# Shaping a minibinder for a DUF5082 protein

The target, a DUF5082 domain-containing protein from Planococcaceae (possibly just one domain of it): MKNTEAATNHFYRERAFTELAEGLEGHQQEVAKNALWEIQVLKREVQLLRRDKETLLHDKKELRESLKSEKYRSKEMVRYFSRWTEEYAKIIKIPINMENETHIRQHYFSLRESAKNLVHSCRRKLKEIDFAMEEEERSSFKRH

The starting binder, 64 residues long: MREFLEEFKKFLDKLEKTLNKIEKQAKKSGNEEILEHVRALKKMVARHQKMVEEWLRELDEEDA

Backbone model:
Amino acid sequence: MKNTEAATNHFYRERAFTELAEGLEGHQQEVAKNALWEIQVLKREVQLLRRDKETLLHDKKELRESLKSEKYRSKEMVRYFSRWTEEYAKIIKIPINMENETHIRQHYFSLRESAKNLVHSCRRKLKEIDFAMEEEERSSFKRH
Amino acid sequence: MREFLEEFKKFLDKLEKTLNKIEKQAKKSGNEEILEHVRALKKMVARHQKMVEEWLRELDEEDA
Repeated sequence: MKNTEAATNHFYRERAFTELAEGLEGHQQEVAKNALWEIQVLKREVQLLRRDKETLLHDKKELRESLKSEKYRSKEMVRYFSRWTEEYAKIIKIPINMENETHIRQHYFSLRESAKNLVHSCRRKLKEIDFAMEEEERSSFKRH
Repeated sequence: MREFLEEFKKFLDKLEKTLNKIEKQAKKSGNEEILEHVRALKKMVARHQKMVEEWLRELDEEDA
């Protein structure tokens, strides 16, 4: 918005070229008018590209914010599940001595190992989310 | 994340089934300490099953 002098200079030069072309005759007039038409076509194309660029930048910003929000939500969910599985792993450690129910005890013991595996999976996922969030911030800084 | 939620759902479902069997045996033996423990754990499992189902439903709606 702050290039008002430059915009005025472009208008003046464009008007001067138009007036010059109107004063020419024959082949020179045709060449000048074709050049002026090309300038107008290019000017319109620049305006369209500028508008498209602004739209894409806006869409990129909205997508980046949406992705950041989803990553924070995912991180919160994984932390909550990590807490759940840690509590289940603690509770399942408590010995339950049930006579003549070896298959139930084996299943209960197997669930303890599954909870431990889920805790490890949660911790790995949190590291992946943290890493992805750091890469997003670093990428944002690089594009100056 | 869907894969994560589905794994938690499977774990919770298996735990629920095992807890039901333990509860049945503890009732027969009259072991009130185990019964109290199992009943508290079943409440927690049921609450977390509901939360996992709600989050899976939300993911399905976002993909629609």

The site is mostly helical. Target residues Tyr80, Phe81, Trp84 and Tyr88 form an aromatic row, Leu111 and Leu118 add greasy surface, and charged residues such as Arg73 and Arg124 lie at the margins. The binder meets it with two helices.

All structures and binding changes here are computed, and none was measured in the lab. Each round makes one or more swaps in the parent, the best binder so far.

## Round 1: Leu19Phe and Val45Ile

Q: Do Leu19Phe and Val45Ile help or harm binding?

A: Neither, really, by prediction, so the parent stays. In the first helix, the larger Phe19 reaches the target's Leu111, while in the second, Ile45 loses valine's contact with target Tyr88. The changes may cancel.

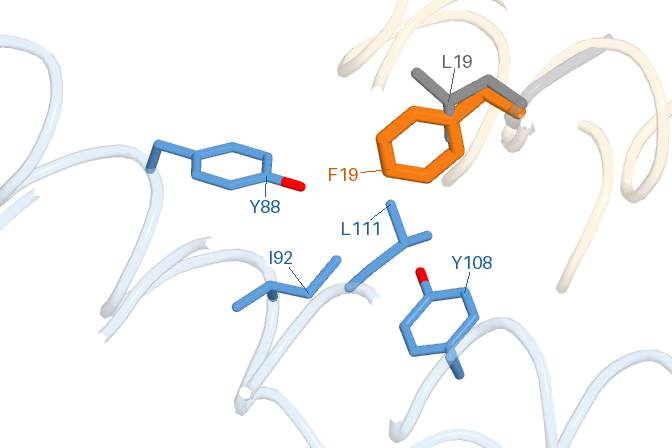
Leu19Phe near target Tyr88 and Leu111, with the old side chain gray, the new one orange and target residues blue. These views use one predicted model apiece and draw its polar contacts as dashes; the discussion ignores those that don't recur across predictions.

## Round 2: Leu15Tyr

Q: Does Leu15Tyr deserve priority when choosing binders to make?

A: Not particularly: predicted binding is about level, and we keep leucine. Both side chains rest on target Tyr88 and Leu111, so the ring seems to fit without adding much.

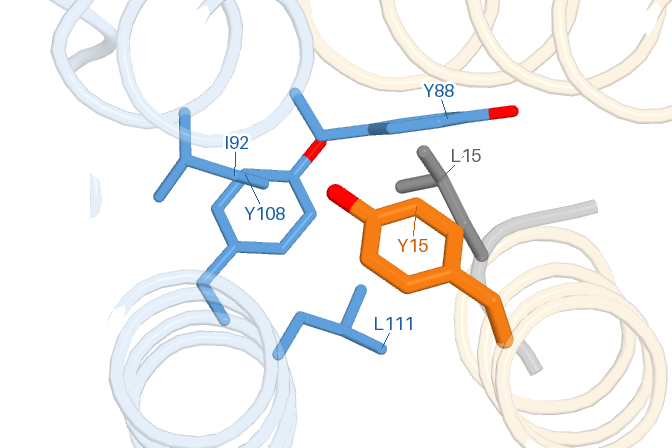
Leu15Tyr beside target Tyr88, Ile92, Tyr108 and Leu111.

## Round 3: Phe4Ala and His37Ile

Q: Would a variant with Phe4Ala and His37Ile outcompete the parent?

A: No, it is predicted to lose, and is dropped. The binder's Phe4 covers target Val78, Ser121, Cys122 and Lys125, whereas its His37 only grazes the site. Losing the ring is the likelier cause, but the swaps come together and the variant's placement is too uncertain to read.

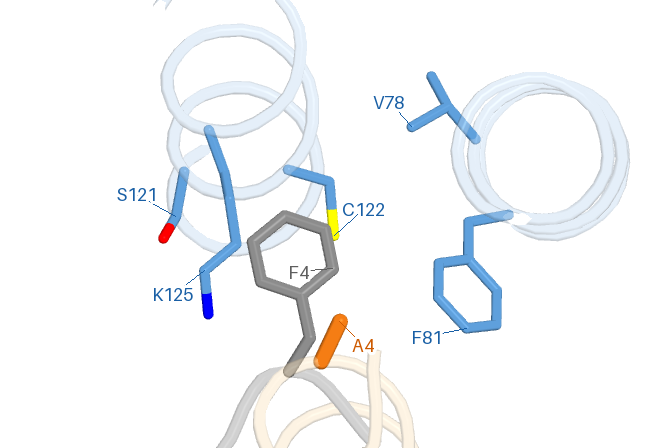
Phe4Ala among target Val78, Phe81, Ser121, Cys122 and Lys125.

## Round 4: Met1Ile

Q: With Met1Ile, would binding suffer?

A: No, it should hold steady in the model, and the parent stands. At the binder's tip, either hydrophobic side chain lies against target Ser74 and Met77.

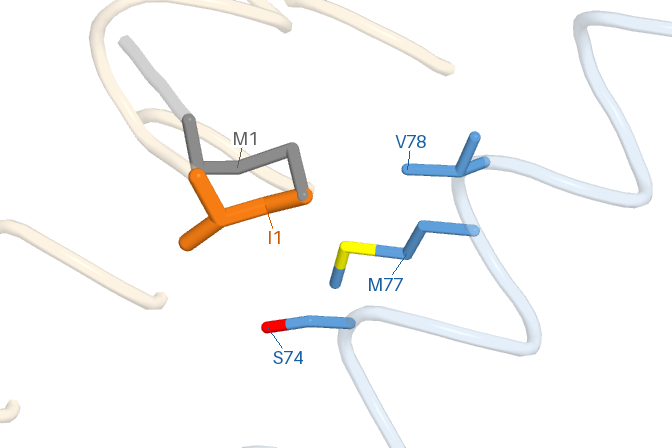
Met1Ile next to target Ser74, Met77 and Val78.

## Round 5: Glu7Ala and Ile34Glu

Q: Are Glu7Ala and Ile34Glu a help or a harm?

A: A harm to predicted binding, so both are discarded. The binder's Glu7 only brushes target Leu118, while its Ile34 leans on target Ile96. A charge may be unwelcome beside that greasy residue, but the model cannot place this variant reliably, and either swap could be responsible.

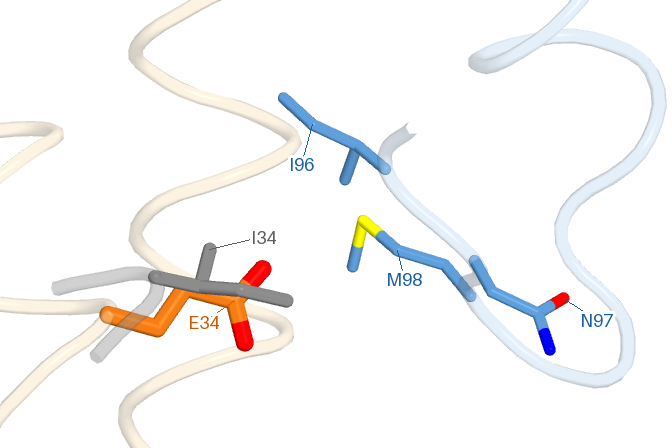
Ile34Glu, overlaid on the parent's pose, near target Ile96, Asn97 and Met98.

## Round 6: Phe11Ile and Gln25Ala

Q: Should we prioritize Phe11Ile with Gln25Ala?

A: Yes, predicted binding rises sharply, and this becomes the parent. The binder's Phe11 touches target Tyr88, Ser114, Ala115 and Leu118; Ile11 keeps Ser114 and Leu118 and adds Asn117. Ala25 gives up glutamine's hydrogen bond to target Glu101 but stays against Ile104.

The binder's Leu12 and Leu15 also gain contacts, with target Leu118 and Ser114 respectively. Smaller side chains may let the first helix settle better, though this round cannot divide the credit.

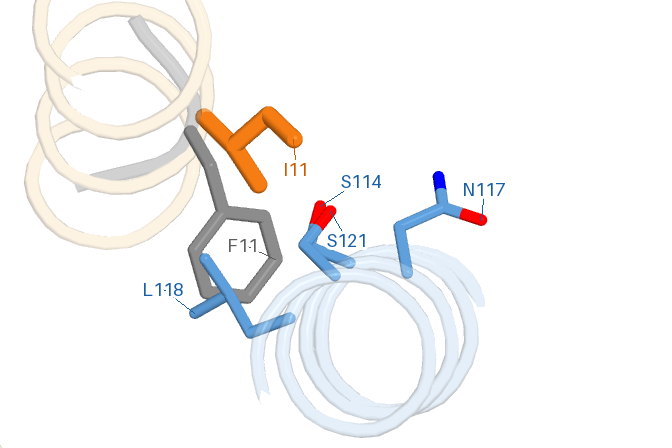
Phe11Ile, with the old binder overlaid on the new pose, by target Ser114, Asn117, Leu118 and Ser121.

## Round 7: Ile11Phe

Q: Could the Ile11Phe variant beat the parent for the target?

A: No, it is predicted to lose badly, so isoleucine stays. The ring regains target Tyr88 and Ala115, but the new contacts of binder Leu12 and Leu15 vanish. With Ala25 unchanged, this isolates position 11: the compact, branched side chain matters, probably because it lets its neighbours seat well.

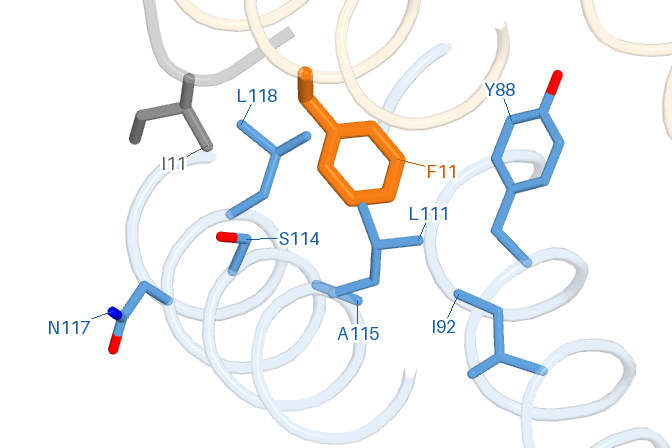
Ile11Phe among target Tyr88, Ser114, Ala115, Asn117 and Leu118.

## Round 8: Phe8Trp and Ala26Phe

Q: If we make Phe8Trp and Ala26Phe, does binding suffer?

A: Yes, severely, the model predicts, and neither is kept. Trp8 retains target Trp84, Leu118 and Cys122, trading Ser121 for Phe81. Phe26 presses on target Ile104, which alanine only skims. Hydrogen bonds from binder Ser29 and Asn31 to target Glu101 disappear, as does one from binder His48 to target Glu87. Added bulk may be displacing the helices.

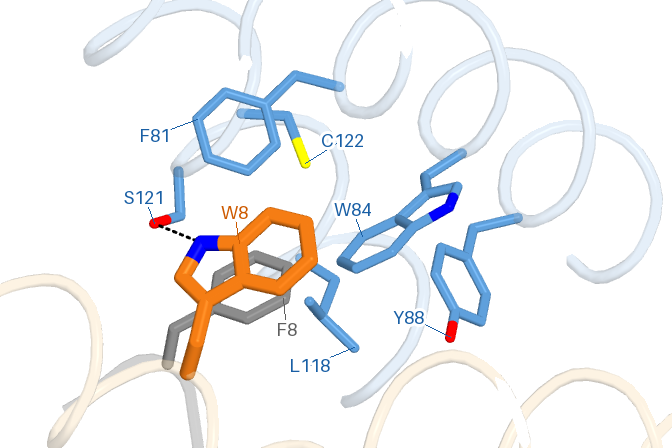
Phe8Trp amid target Phe81, Trp84, Leu118 and Cys122.

## Round 9: Leu41Met and Glu62Arg

Q: Put plainly, do Leu41Met and Glu62Arg help or hurt?

A: Neither, as far as predicted binding goes; the parent remains. Flexible Met41 extends beyond target Ile91 to Tyr88 and Leu111. Arg62 exchanges a salt bridge with target Arg73 for one with Glu70, but now sits near the like charge of Arg73. This mixed patch seems to accept either sign.

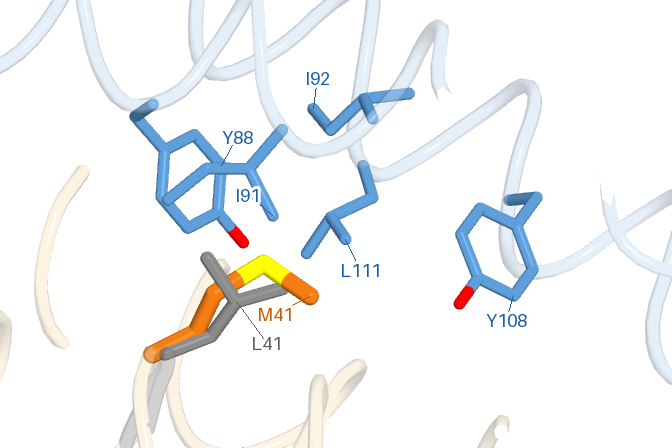
Leu41Met near target Tyr88, Ile91 and Leu111.

## Round 10: Lys14Gly and Leu15Phe

Q: Should Lys14Gly with Leu15Phe move up the queue?

A: There is no particular reason, since computed binding is about the same, and we keep the parent. The binder shifts on the target: Phe15 leaves target Tyr88 and Ser114 for Ile104 and His107, while holding Leu111. Position 14 hardly meets the target in either form. The new arrangement looks like an even trade.

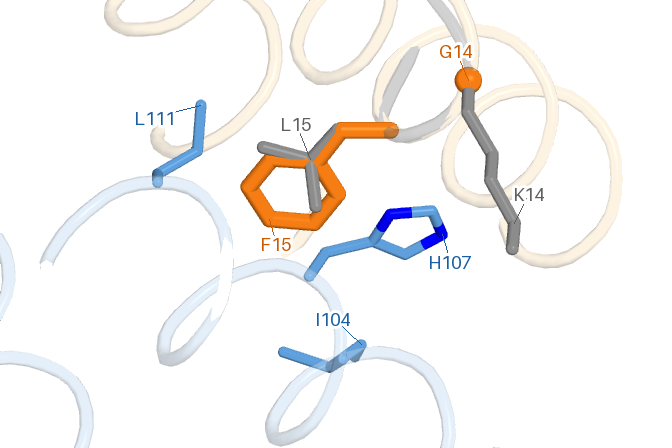
Leu15Phe and Lys14Gly, with the old binder overlaid on the new pose, by target Ile104, His107 and Leu111.

## Round 11: Thr18Gln and His48Glu

Q: Would Thr18Gln with His48Glu win against the parent?

A: No, it is expected to fall far behind, and is set aside. The binder's Thr18 fits against target His107, Ser110 and Leu111; glutamine keeps only Leu111. Its His48 hydrogen-bonds to target Trp84, Glu87 and Tyr88, whereas Glu48 bonds to Tyr80 instead. Glutamate lacks a ring and may be repelled by Glu87, but both swaps could contribute.

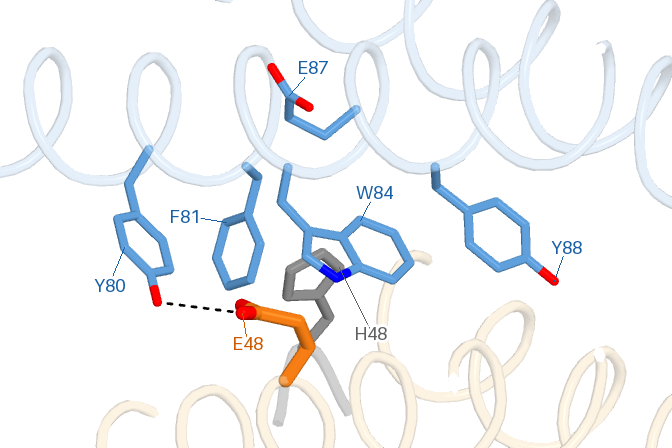
His48Glu facing target Tyr80, Trp84, Glu87 and Tyr88.

## Round 12: Phe8Trp and Val52Ile

Q: Would binding suffer from Phe8Trp and Val52Ile?

A: No, it is predicted to hold, and the parent is unchanged. Trp8 stays on target Trp84, Leu118 and Cys122 and hydrogen-bonds to Ser121. Ile52, like valine, rests on target Trp84. Since tryptophan is tolerated here, suspicion for round 8 falls on Ala26Phe, though it is never tested alone.

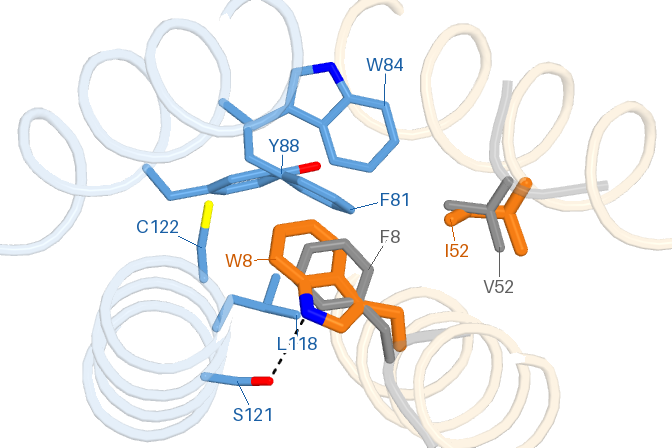
Phe8Trp and Val52Ile around target Phe81, Trp84, Leu118 and Ser121.

## Round 13: Phe8Leu

Q: Does Phe8Leu help or harm?

A: It helps predicted binding, and the variant becomes the parent. Leucine only lightly touches target Trp84, Leu118, Ser121 and Cys122, where phenylalanine sits firmly. Yet binder Phe4 gains target Cys122, and binder Glu7 gains a hydrogen bond to target Ser121 and a salt bridge to Arg124. Less bulk plausibly lets these neighbours close in.

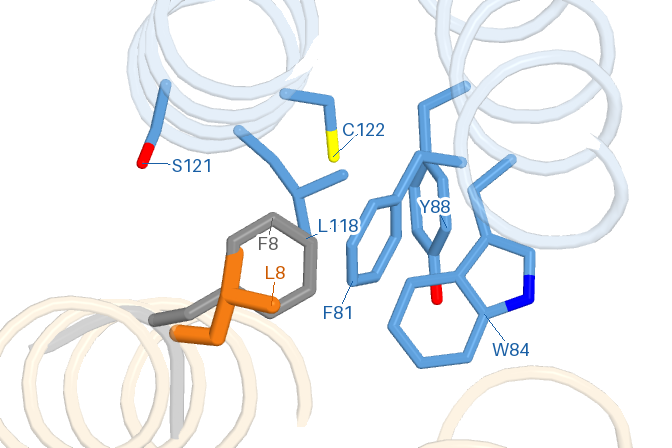
Phe8Leu among target Phe81, Trp84, Leu118, Ser121 and Cys122.

## Round 14: Lys10Arg and Arg57Glu

Q: Are Lys10Arg and Arg57Glu worth prioritizing?

A: Not especially: modelled binding hardly moves, so the parent stays. Neither position has a lasting contact with the target before or after, which probably explains why even a charge reversal passes unnoticed.

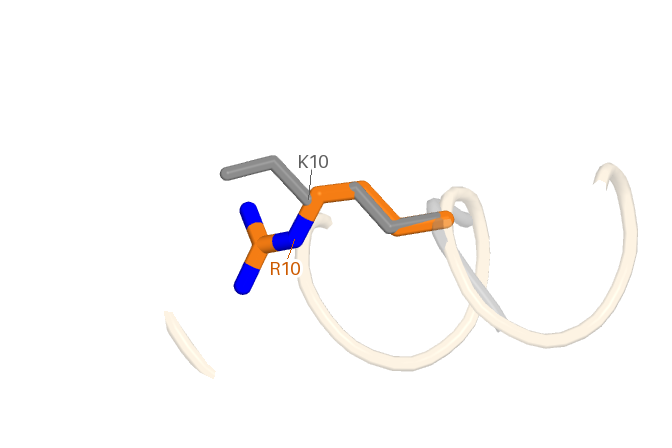
Lys10Arg, with no target residue near enough to draw.

## Round 15: Leu15Ala and Ser29Ala

Q: Would a binder with Leu15Ala and Ser29Ala outcompete the parent?

A: Plausibly not; they look evenly matched in prediction, and we keep the parent. Ala15 loses target Tyr88 and only grazes Leu111 and Ser114, while Ala29 cannot make serine's hydrogen bond to target Glu101. Binder His48 regains a bond to target Glu87, but the contacts do not really explain why the losses cost so little.

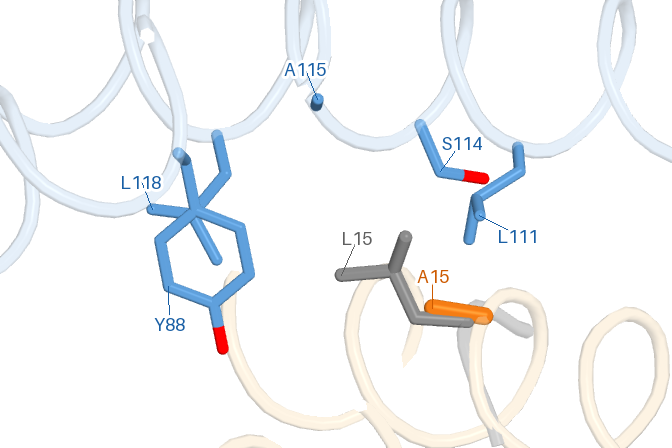
Leu15Ala near target Tyr88, Leu111 and Ser114.

## Round 16: Ile34Asn and Trp55Phe

Q: If Ile34Asn and Trp55Phe are made, does binding suffer?

A: No, it is predicted to improve, and both carry forward. Asn34 exchanges isoleucine's packing on target Ile96, Glu101 and Ile104 for a hydrogen bond to Tyr108. Phe55 keeps target Tyr80, releases Phe81 and Trp84, and picks up Met77. Binder Leu8 now settles on target Trp84. The neutral amide, the smaller ring or both may be responsible.

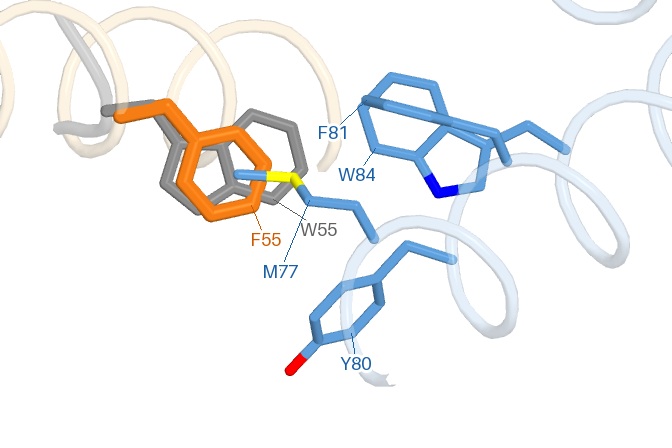
Trp55Phe beside target Met77, Tyr80, Phe81 and Trp84.

## Round 17: Met44Gln

Q: Is Met44Gln helpful or harmful?

A: Very harmful to predicted binding, so methionine stays. The binder's Met44 lies across target Glu87 and Tyr88; glutamine keeps only Tyr88, and binder Asn34 loses its bond to target Tyr108. The side chains are similar in length, which suggests that this spot needs a nonpolar one.

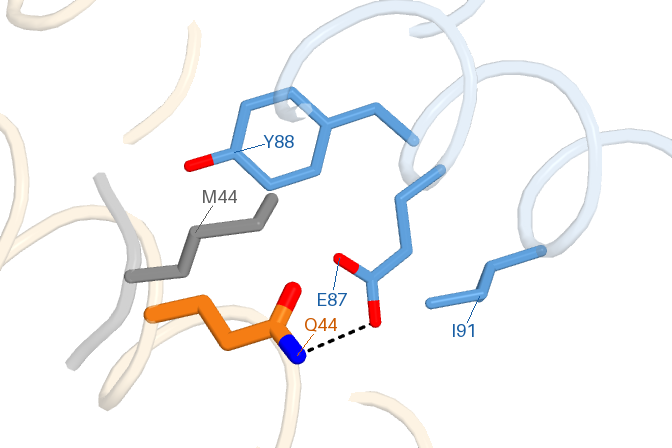
Met44Gln against target Glu87, Tyr88 and Ile91.

## What this target wants

The best design comes from round 16 and carries Phe8Leu, Phe11Ile, Gln25Ala, Ile34Asn and Trp55Phe. It is confidently modelled and predicted to bind far better than the start.

Its sequence: MREFLEELKKILDKLEKTLNKIEKAAKKSGNEENLEHVRALKKMVARHQKMVEEFLRELDEEDA

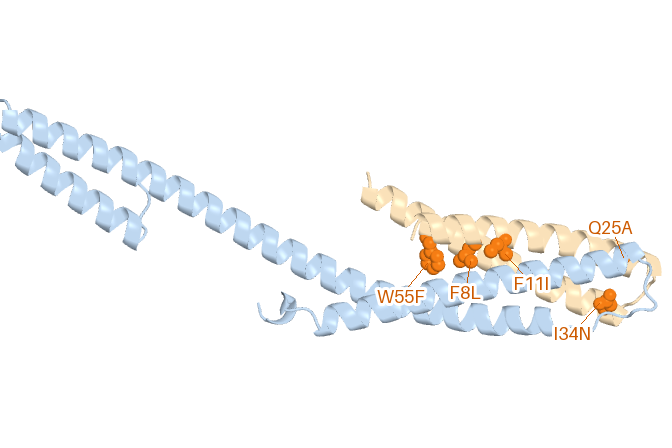
The whole final complex, target pale blue and binder pale orange, with side chains that differ from the start as orange spheres.

On the binder's first helix, the predictions favor moderately sized hydrophobic residues against target Leu118, with Ile11 and Leu8 each beating phenylalanine in single swaps. The best design also keeps Phe4 by target Cys122, Glu7 paired with target Arg124, Thr18 against target Leu111 and a small Ala25 by target Ile104, though none is tested alone.

On the second helix, they most clearly favor nonpolar Met44 over target Tyr88. Paired swaps also support His48, which hydrogen-bonds to target Trp84 and Tyr88, along with Asn34 by target Tyr108 and Phe55 by target Met77 and Tyr80. Binder positions 1, 10, 15, 41, 57 and 62 appear forgiving.

The predictions argue against phenylalanine at binder position 11 and glutamine at 44. More tentatively, they warn against bulk at 26, glutamate at 34 or 48, and removing the ring at 4. Throughout, they reward side chains that let their neighbours fit more than those that simply touch more of the target.